Target, an SMI1/KNR4 family protein from Eubacteriales: MHIEKSGKVKLPHQYRNWEVEICGDSDDTGGFYLIIFHDKEQLLYWDTTEAGILQQIINDDFEIEWFA

Starting binder, a 126-residue nanobody: QVQLVESGGGLVQPGGSLRLSCVASGFTYDENVTVMHGWFRQAPGKEREGLSRISNSLGEKTSYSDSVKGRFTISRDNAKNTVYLQMNSLKPEDTAVYYCARFEFNIRRHKKYSYWGQGTQVTVSS

Computed backbone of the complex, before any changes:
């Protein structure tokens, strides 16, 4: 997995400070994965575009603080 | 040994329906791994196209490509280790080999494992 971008969850509070990574998957699906994780738990999103994946987490009420 | 086996392909007239099944075997539960299943297709002379995905994130999450949205429905039966693709309102341009795939994400090890079935032919022709 190639990490394209990382950050942490600001909202919602139940996932606050969970780690976030966006990874490209050009070799298999040609798309992107977004993983929100903490300890042994993780949430997985996929889309053909990074913009699409970001829209999915916005639709689930996530706000992310992206690292530079 | 791990494997995915597709079934349910065949010949159908335009406007018809088919239901594809993908039976997964040999996979063991791992609490550190998130699983996503997907359906893909490839027609002669074209690139492989992703159609639909299903995962357990925040309950059950599904997504569809624009080319099949509203006509195809992905679902699963965890008791049977089976993923389905219900294909309605089929068109000649849906003719392709259809593949199921399983993606296992282990974020603690920064590893993804991909498993692919051998494919099942779907032909839509009058």
């Amino acid at each position: 997995m190639h990490i394209e971008k990382s950050g942490k969850v600001k909202l919602p509070h139940q996932y606050r400070n969970w780690e976030v990574e966006i990874c490209g998957d050009s070799d298999d699906t040609g798309g992107f994965y977004l993983i929100i994780f903490h300890d042994k738990e993780q949430l997985l999103y996929w889309d053909t575009t990074e913009a699409g994946i970001l829209q999915q987490i916005i639709n689930d009420d996530f706000e992310i603080e992206w690292f530079a | 040994q791990v494997q995915l086996v597709e079934s349910g392909g065949g010949l159908v007239q335009p406007g018809g329906s088919l239901r594809l099944s993908c039976v997964a075997s040999g996979f063991t539960y791992d609490e550190n791994v998130t699983v996503m299943h997907g359906w893909f297709r490839q027609a002669p002379g074209k690139e492989r196209e992703g159609l639909s995905r299903i995962s357990n994130s925040l309950g059950e999450k599904t997504s569809y490509s624009d080319s099949v949205k509203g006509r195809f429905t992905i679902s699963r039966d965890n008791a049977k280790n089976t993923v389905y693709l219900q294909m309605n309102s089929l068109k000649p341009e849906d003719t392709a080999v259809y593949y199921c795939a399983r993606f296992e994400f282990n974020i603690r090890r920064h590893k993804k494992y991909s498993y692919w079935g051998q494919g099942t032919q779907v032909t839509v022709s009058s």

The target site centred on strands presenting Tyr33, Ile35, Phe37 and the run from Gln42 to Trp46, bordered by acidic residues including Asp25, Asp28 and Asp60. The starting binder covered the largely hydrophobic centre with Met36 (CDR1), Phe105 and Ile107 (CDR3), and met those acids with Lys61 (CDR2) and Lys112 (CDR3). Numbering is sequential along each chain and follows no antibody scheme. All structures and binding outcomes were computed, not measured.

## Mutant 1: L58M/R108E

The prediction for L58M/R108E was, in short, little change in binding. In CDR2, Met58 kept target Leu43 but exchanged Tyr15, Asp60 and Phe62 for Glu41. In CDR3, Glu108 lost the arginine's salt bridge to target Asp39, suggesting that this pairing was dispensable. Neither replacement was kept.

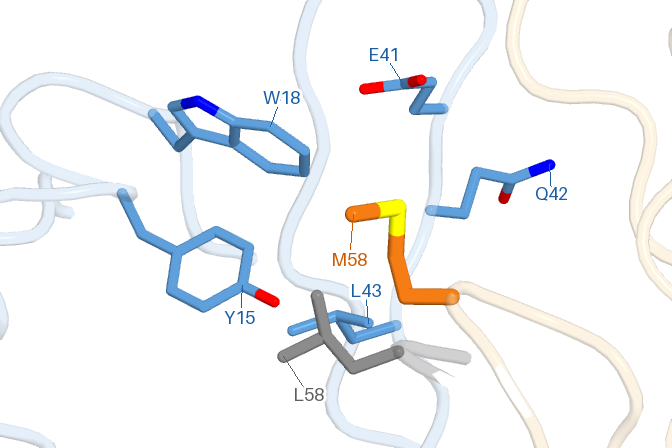
L58M near target Tyr15, Glu41 and Leu43, with the old binder overlaid on the new pose (old side chain gray, new orange, target residues blue). Dashes in these pictures mark polar contacts in a single prediction; some don't hold up in repeat predictions, and the text doesn't count them.

## Mutant 2: M36F

Bearing M36F, the binder was predicted to bind less strongly. Met36 had rested against target Tyr33, Leu44 and Trp46, and the mutant could not be placed reliably. A rigid ring may have fitted this surface less well than a flexible chain, and methionine was retained.

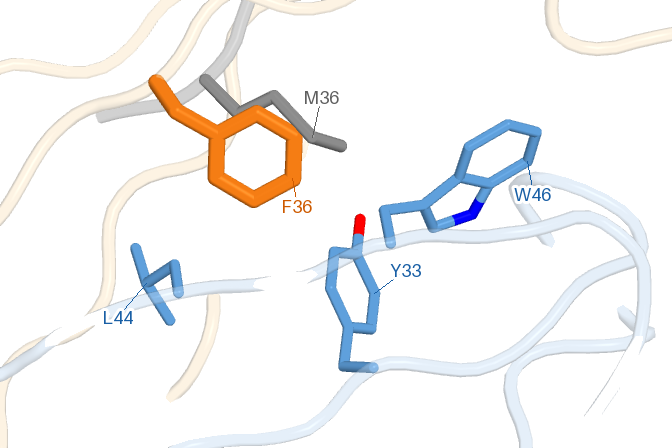
M36F beside target Tyr33, Leu44 and Trp46.

## Mutant 3: R53K/F105Q

R53K/F105Q was a predicted loss for binding and was discarded. Arg53 (CDR2) had lain against target Trp46, and binder Phe105 against target Tyr33 and Leu44. A polar glutamine plausibly suited that patch poorly, but the modelled complex was uncertain and either replacement could have been responsible.

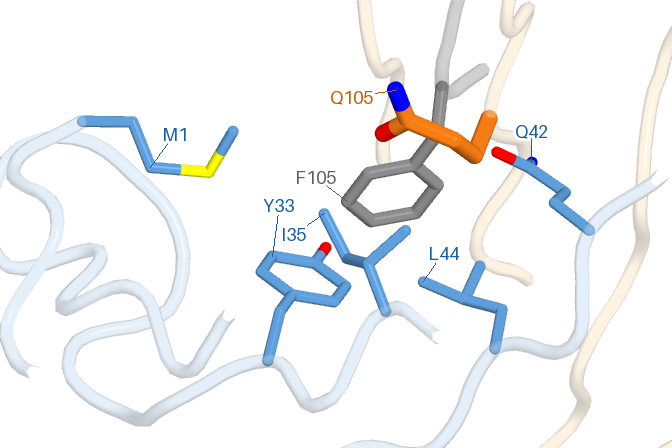
F105Q with target Tyr33, Gln42 and Leu44.

## Mutant 4: F103I/F105I

Modelling indicated that F103I/F105I would probably improve binding. In CDR3, position 103 moved from target Thr29 to Tyr33. Binder Ile105 kept target Tyr33, Leu44 and its backbone hydrogen bond to Gln42, and added Met1. The two aliphatic chains may have nested better around the tyrosine. This mutant became the working design.

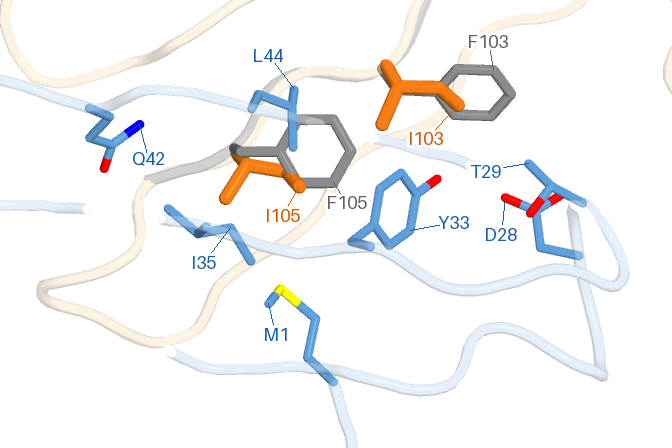
F103I/F105I among target Met1, Thr29, Tyr33 and Leu44.

## Mutant 5: V35M/S114R

Relative to the working design, V35M/S114R weakened the predicted association. Val35 (CDR1) had only grazed target Leu44, whereas Ser114 (CDR3) had hydrogen-bonded to target Asp28. No dependable structure emerged, although arginine may have been too long for that close contact. Both replacements were dropped.

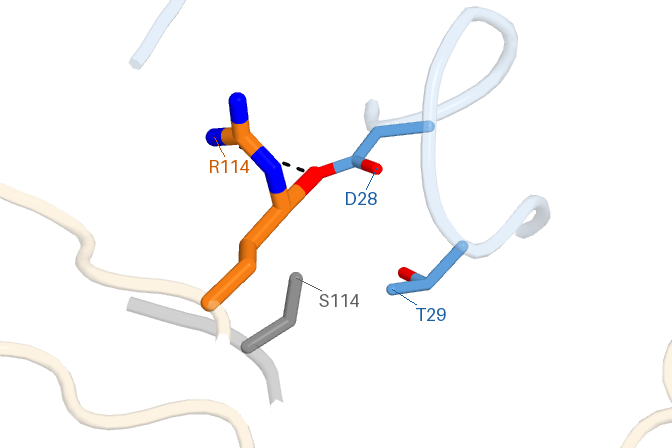
S114R beside target Asp28 and Thr29.

## Mutant 6: V33T/I107H/K112F

For V33T/I107H/K112F, the computed verdict was worse binding. Thr33 (CDR1), like valine, scarcely reached target Gln42. Binder His107 hydrogen-bonded to that glutamine but lost target Ile35. Binder Phe112 found hydrophobic partners while forfeiting the salt bridges to target Asp25 and Asp28, possibly the larger cost. The mutant was set aside.

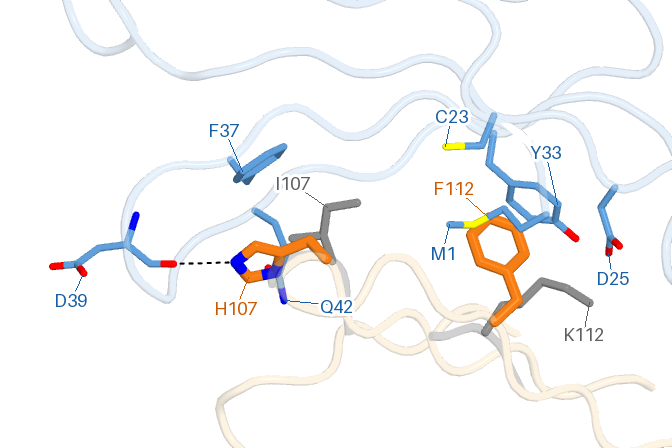
I107H/K112F with target Asp25, Tyr33, Phe37 and Gln42.

## Mutant 7: S114H

With S114H, the binder was expected to hold the target less tightly. Its position on the target became unclear once the serine that bonded to target Asp28 was replaced. Because this replacement came alone, it suggested limited room for a large side chain here. Serine stayed.

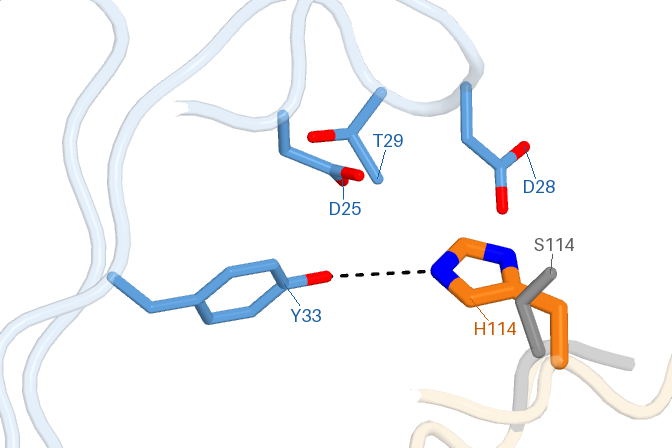
S114H near target Asp25, Asp28 and Thr29.

## Mutant 8: S55L/L58V/I105L

S55L/L58V/I105L was a loss for modelled binding and was not kept. Leu55 (CDR2) gained packing against target Leu44, but binder Val58 made no stable contact, and binder Ser57 lost its hydrogen bond to the Leu44 backbone. Binder positions 105 and 107 also lost their backbone bonds to target Gln42. Added hydrophobic contact apparently did not compensate.

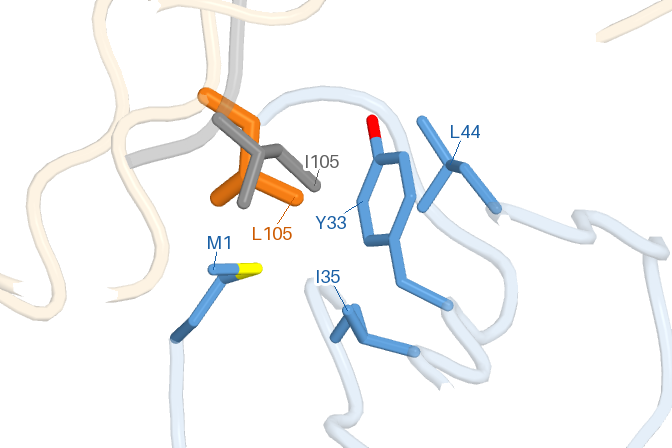
I105L among target Met1, Tyr33, Ile35 and Leu44.

## Mutant 9: R108T/H110Y/S114K

By prediction, R108T/H110Y/S114K would probably compromise binding. Among these CDR3 residues, Arg108 had been marginal, while His110 and Ser114 had hydrogen-bonded to target Glu21 and Asp28, respectively. The complex was too uncertain to interpret, though the outcome was consistent with a size limit at binder position 114. None was carried forward.

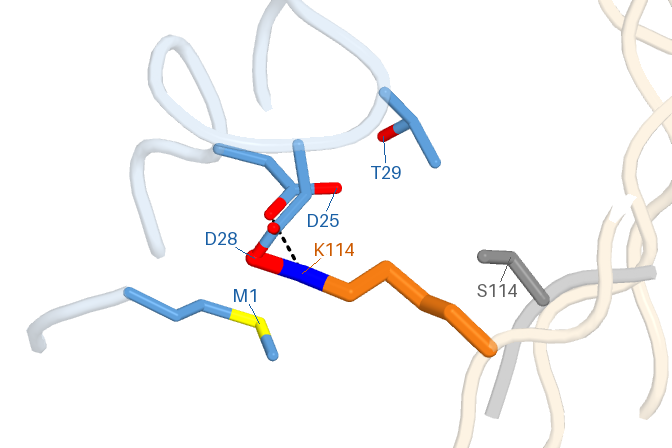
S114K near target Asp25, Asp28 and Thr29.

## Mutant 10: T34S/H110R

Compared with the working design, T34S/H110R strengthened the computed association, and both replacements were adopted. Ser34 (CDR1) still touched target Gln42 and Leu44 but lacked the threonine's hydrogen bond. Binder Arg110 gave up target Ile3 and turned the hydrogen bond with target Glu21 into a salt bridge. Charge pairing was a plausible explanation, although neither replacement was tested alone.

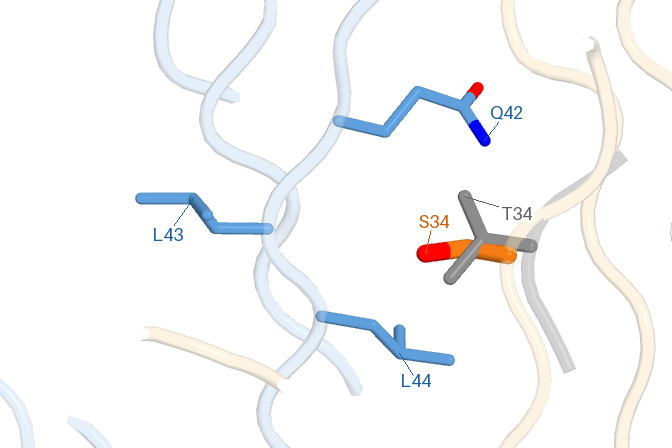
T34S beside target Gln42, Leu43 and Leu44.

## Mutant 11: S114T

In brief, S114T left predicted binding about the same. Threonine preserved the hydrogen bond to target Asp28, suggesting that a small hydroxyl-bearing residue sufficed and an extra methyl was tolerated. Contacts elsewhere were both gained and lost, and the working design kept serine.

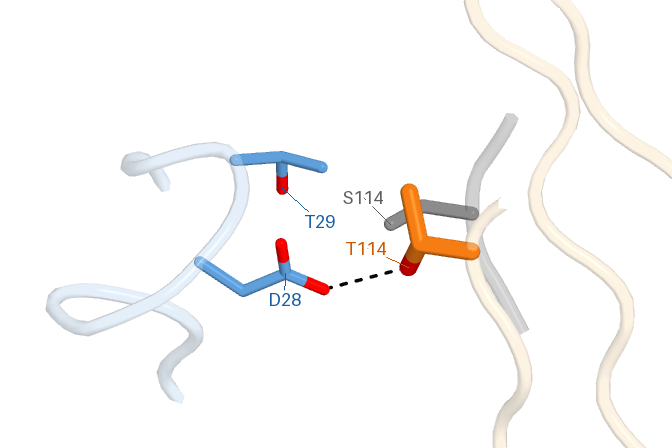
S114T beside target Asp28 and Thr29.

## Mutant 12: I105F/I107T/S114T

Carrying I105F/I107T/S114T, the binder was predicted to bind far more strongly. The restored Phe105 met the same target residues as isoleucine (Met1, Tyr33, Ile35 and Leu44). Binder Thr107 withdrew from target Ile35 and Phe37, and binder Thr114 added target Thr29.

A smaller residue at 107 may have let the ring fill the patch more fully, but the contacts did not explain the size of the gain. S114T alone had been neutral, pointing to the other replacements or the combination. All three entered the working design.

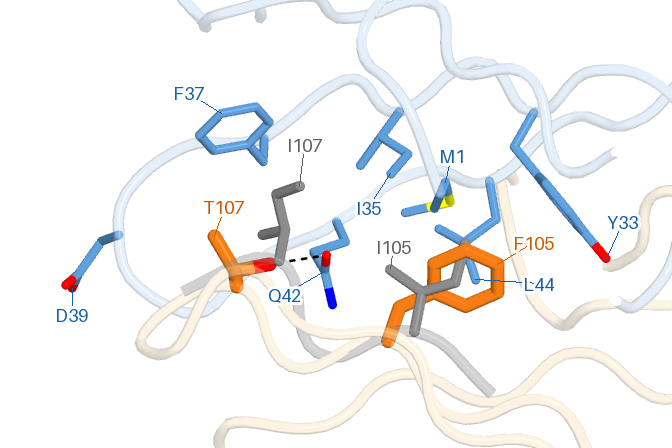
I105F/I107T with target Tyr33, Ile35, Phe37, Gln42 and Leu44.

## Mutant 13: L58R

L58R was a predicted gain for binding and was carried forward. Arg58 retained packing against target Tyr15 and Leu43, reached Phe62 and hydrogen-bonded to the Asp60 backbone. Its aliphatic stem apparently stood in for leucine while its tip supplied a polar bond unavailable to the leucine, methionine or valine side chain.

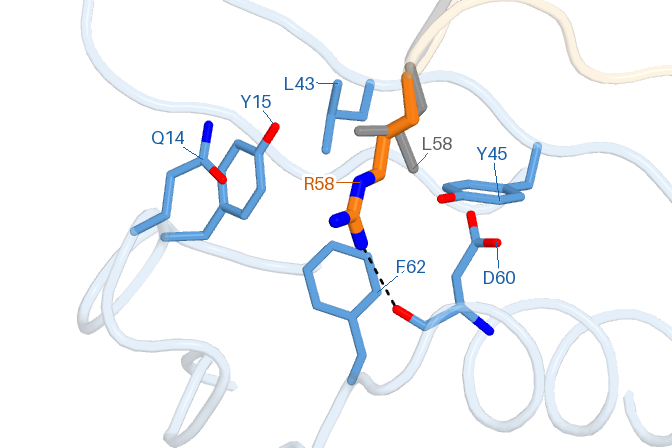
L58R among target Tyr15, Leu43, Asp60 and Phe62.

## Mutant 14: M36Y/K112L/T114R

The calculation indicated that M36Y/K112L/T114R would severely compromise binding. No credible binding arrangement was found, and the mutant was rejected. It combined three suspected liabilities: a ring at binder position 36, removal of the lysine that paired with target Asp25 and Asp28, and a long side chain at binder position 114.

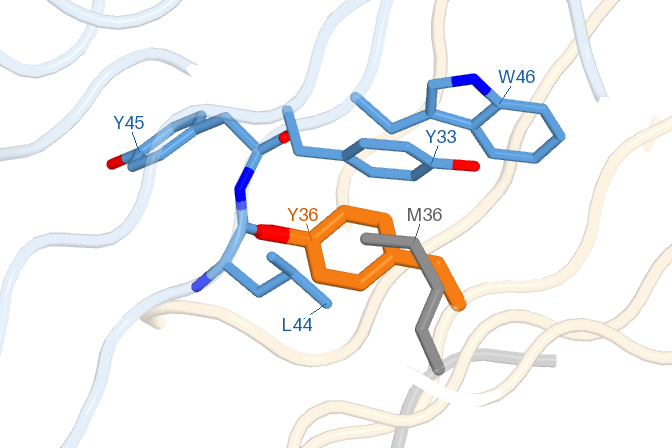
M36Y beside target Tyr33, Leu44, Tyr45 and Trp46.

## Mutant 15: F105Y/K112V

Against the working design, F105Y/K112V greatly weakened the predicted association. The mutant's contacts could not be assigned with confidence. Tyrosine may have pushed a hydroxyl into the hydrophobic patch around target Ile35 and Leu44, and valine could not reproduce the lysine's salt bridges. Neither was retained.

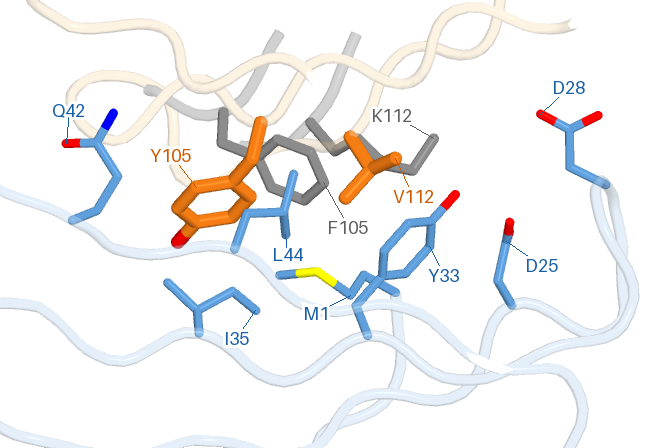
F105Y/K112V with target Asp25, Asp28, Tyr33, Ile35 and Leu44.

## Mutant 16: S34F

The computed verdict on S34F was much worse binding. Phe34 reached target Phe37 but lost the serine's hydrogen bond to target Gln42, and binder Phe105 lost its backbone bond to the same glutamine. The ring probably disturbed a close polar fit, and serine was kept.

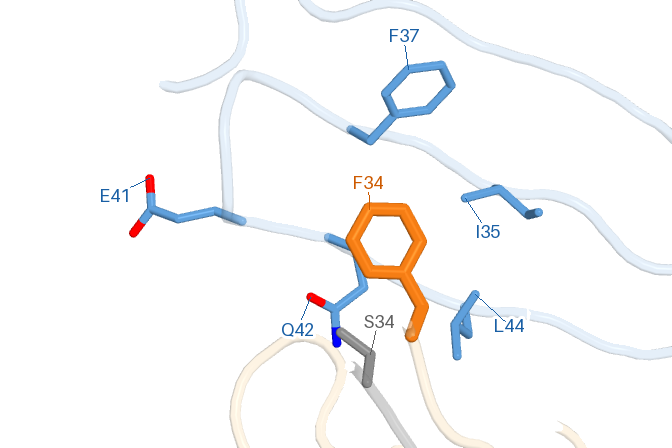
S34F near target Phe37, Gln42 and Leu44.

## Mutant 17: S57L/R110M

Bearing S57L/R110M, the binder was expected to bind far less strongly. Leu57 (CDR2) added target Tyr45 but lost the hydrogen bond to the Leu44 backbone. Binder Met110 kept target Phe37 without the Glu21 salt bridge. Each replacement removed a polar anchor, which probably contributed, and neither was adopted.

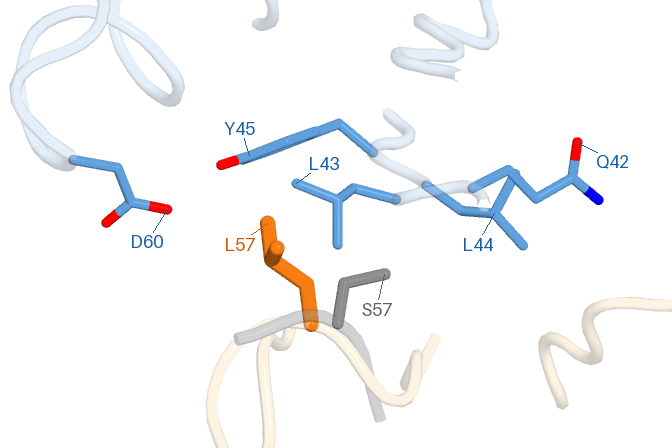
S57L beside target Leu43, Leu44 and Tyr45.

## Final design

The best design overall was mutant 13: QVQLVESGGGLVQPGGSLRLSCVASGFTYDENVSVMHGWFRQAPGKEREGLSRISNSRGEKTSYSDSVKGRFTISRDNAKNTVYLQMNSLKPEDTAVYYCARIEFNTRRRKKYTYWGQGTQVTVSS

It differed from the start by T34S/L58R/F103I/I107T/H110R/S114T, position 105 having returned to phenylalanine. It was predicted to bind far better than the starting binder, through a confidently modelled interface.

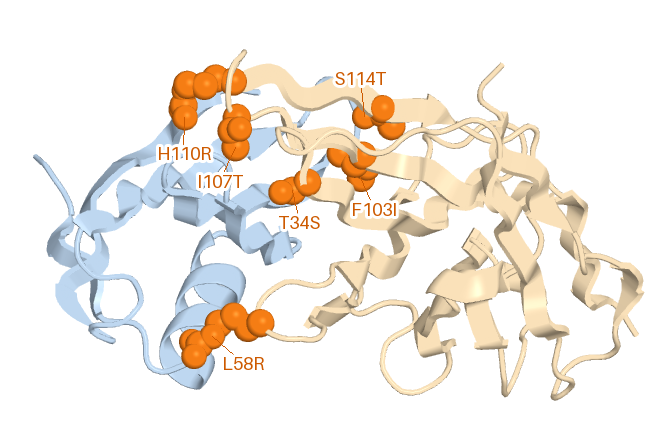
The final complex, with the target pale blue, the binder pale orange and side chains that differ from the start as orange spheres.

The predictions favored a hydrophobic centre, with binder Met36 and Phe105 covering target Tyr33 and Leu44, accompanied by binder Ile103 and Thr107. At the acidic border they favored basic side chains: binder Lys112 against target Asp25 and Asp28, binder Arg110 against target Glu21, and binder Arg58 and Lys61 at target Asp60. Small hydroxyl residues suited binder positions 34, 57 and 114, which bonded to target Gln42, the Leu44 backbone and Asp28, respectively.

The clearest changes to avoid, each predicted to weaken binding on its own, were phenylalanine at binder position 34 or 36 and histidine at 114. Polar groups at 105, long basic chains at 114 and hydrophobic residues at 57, 110 or 112 were also disfavored, though they were tested only alongside other replacements.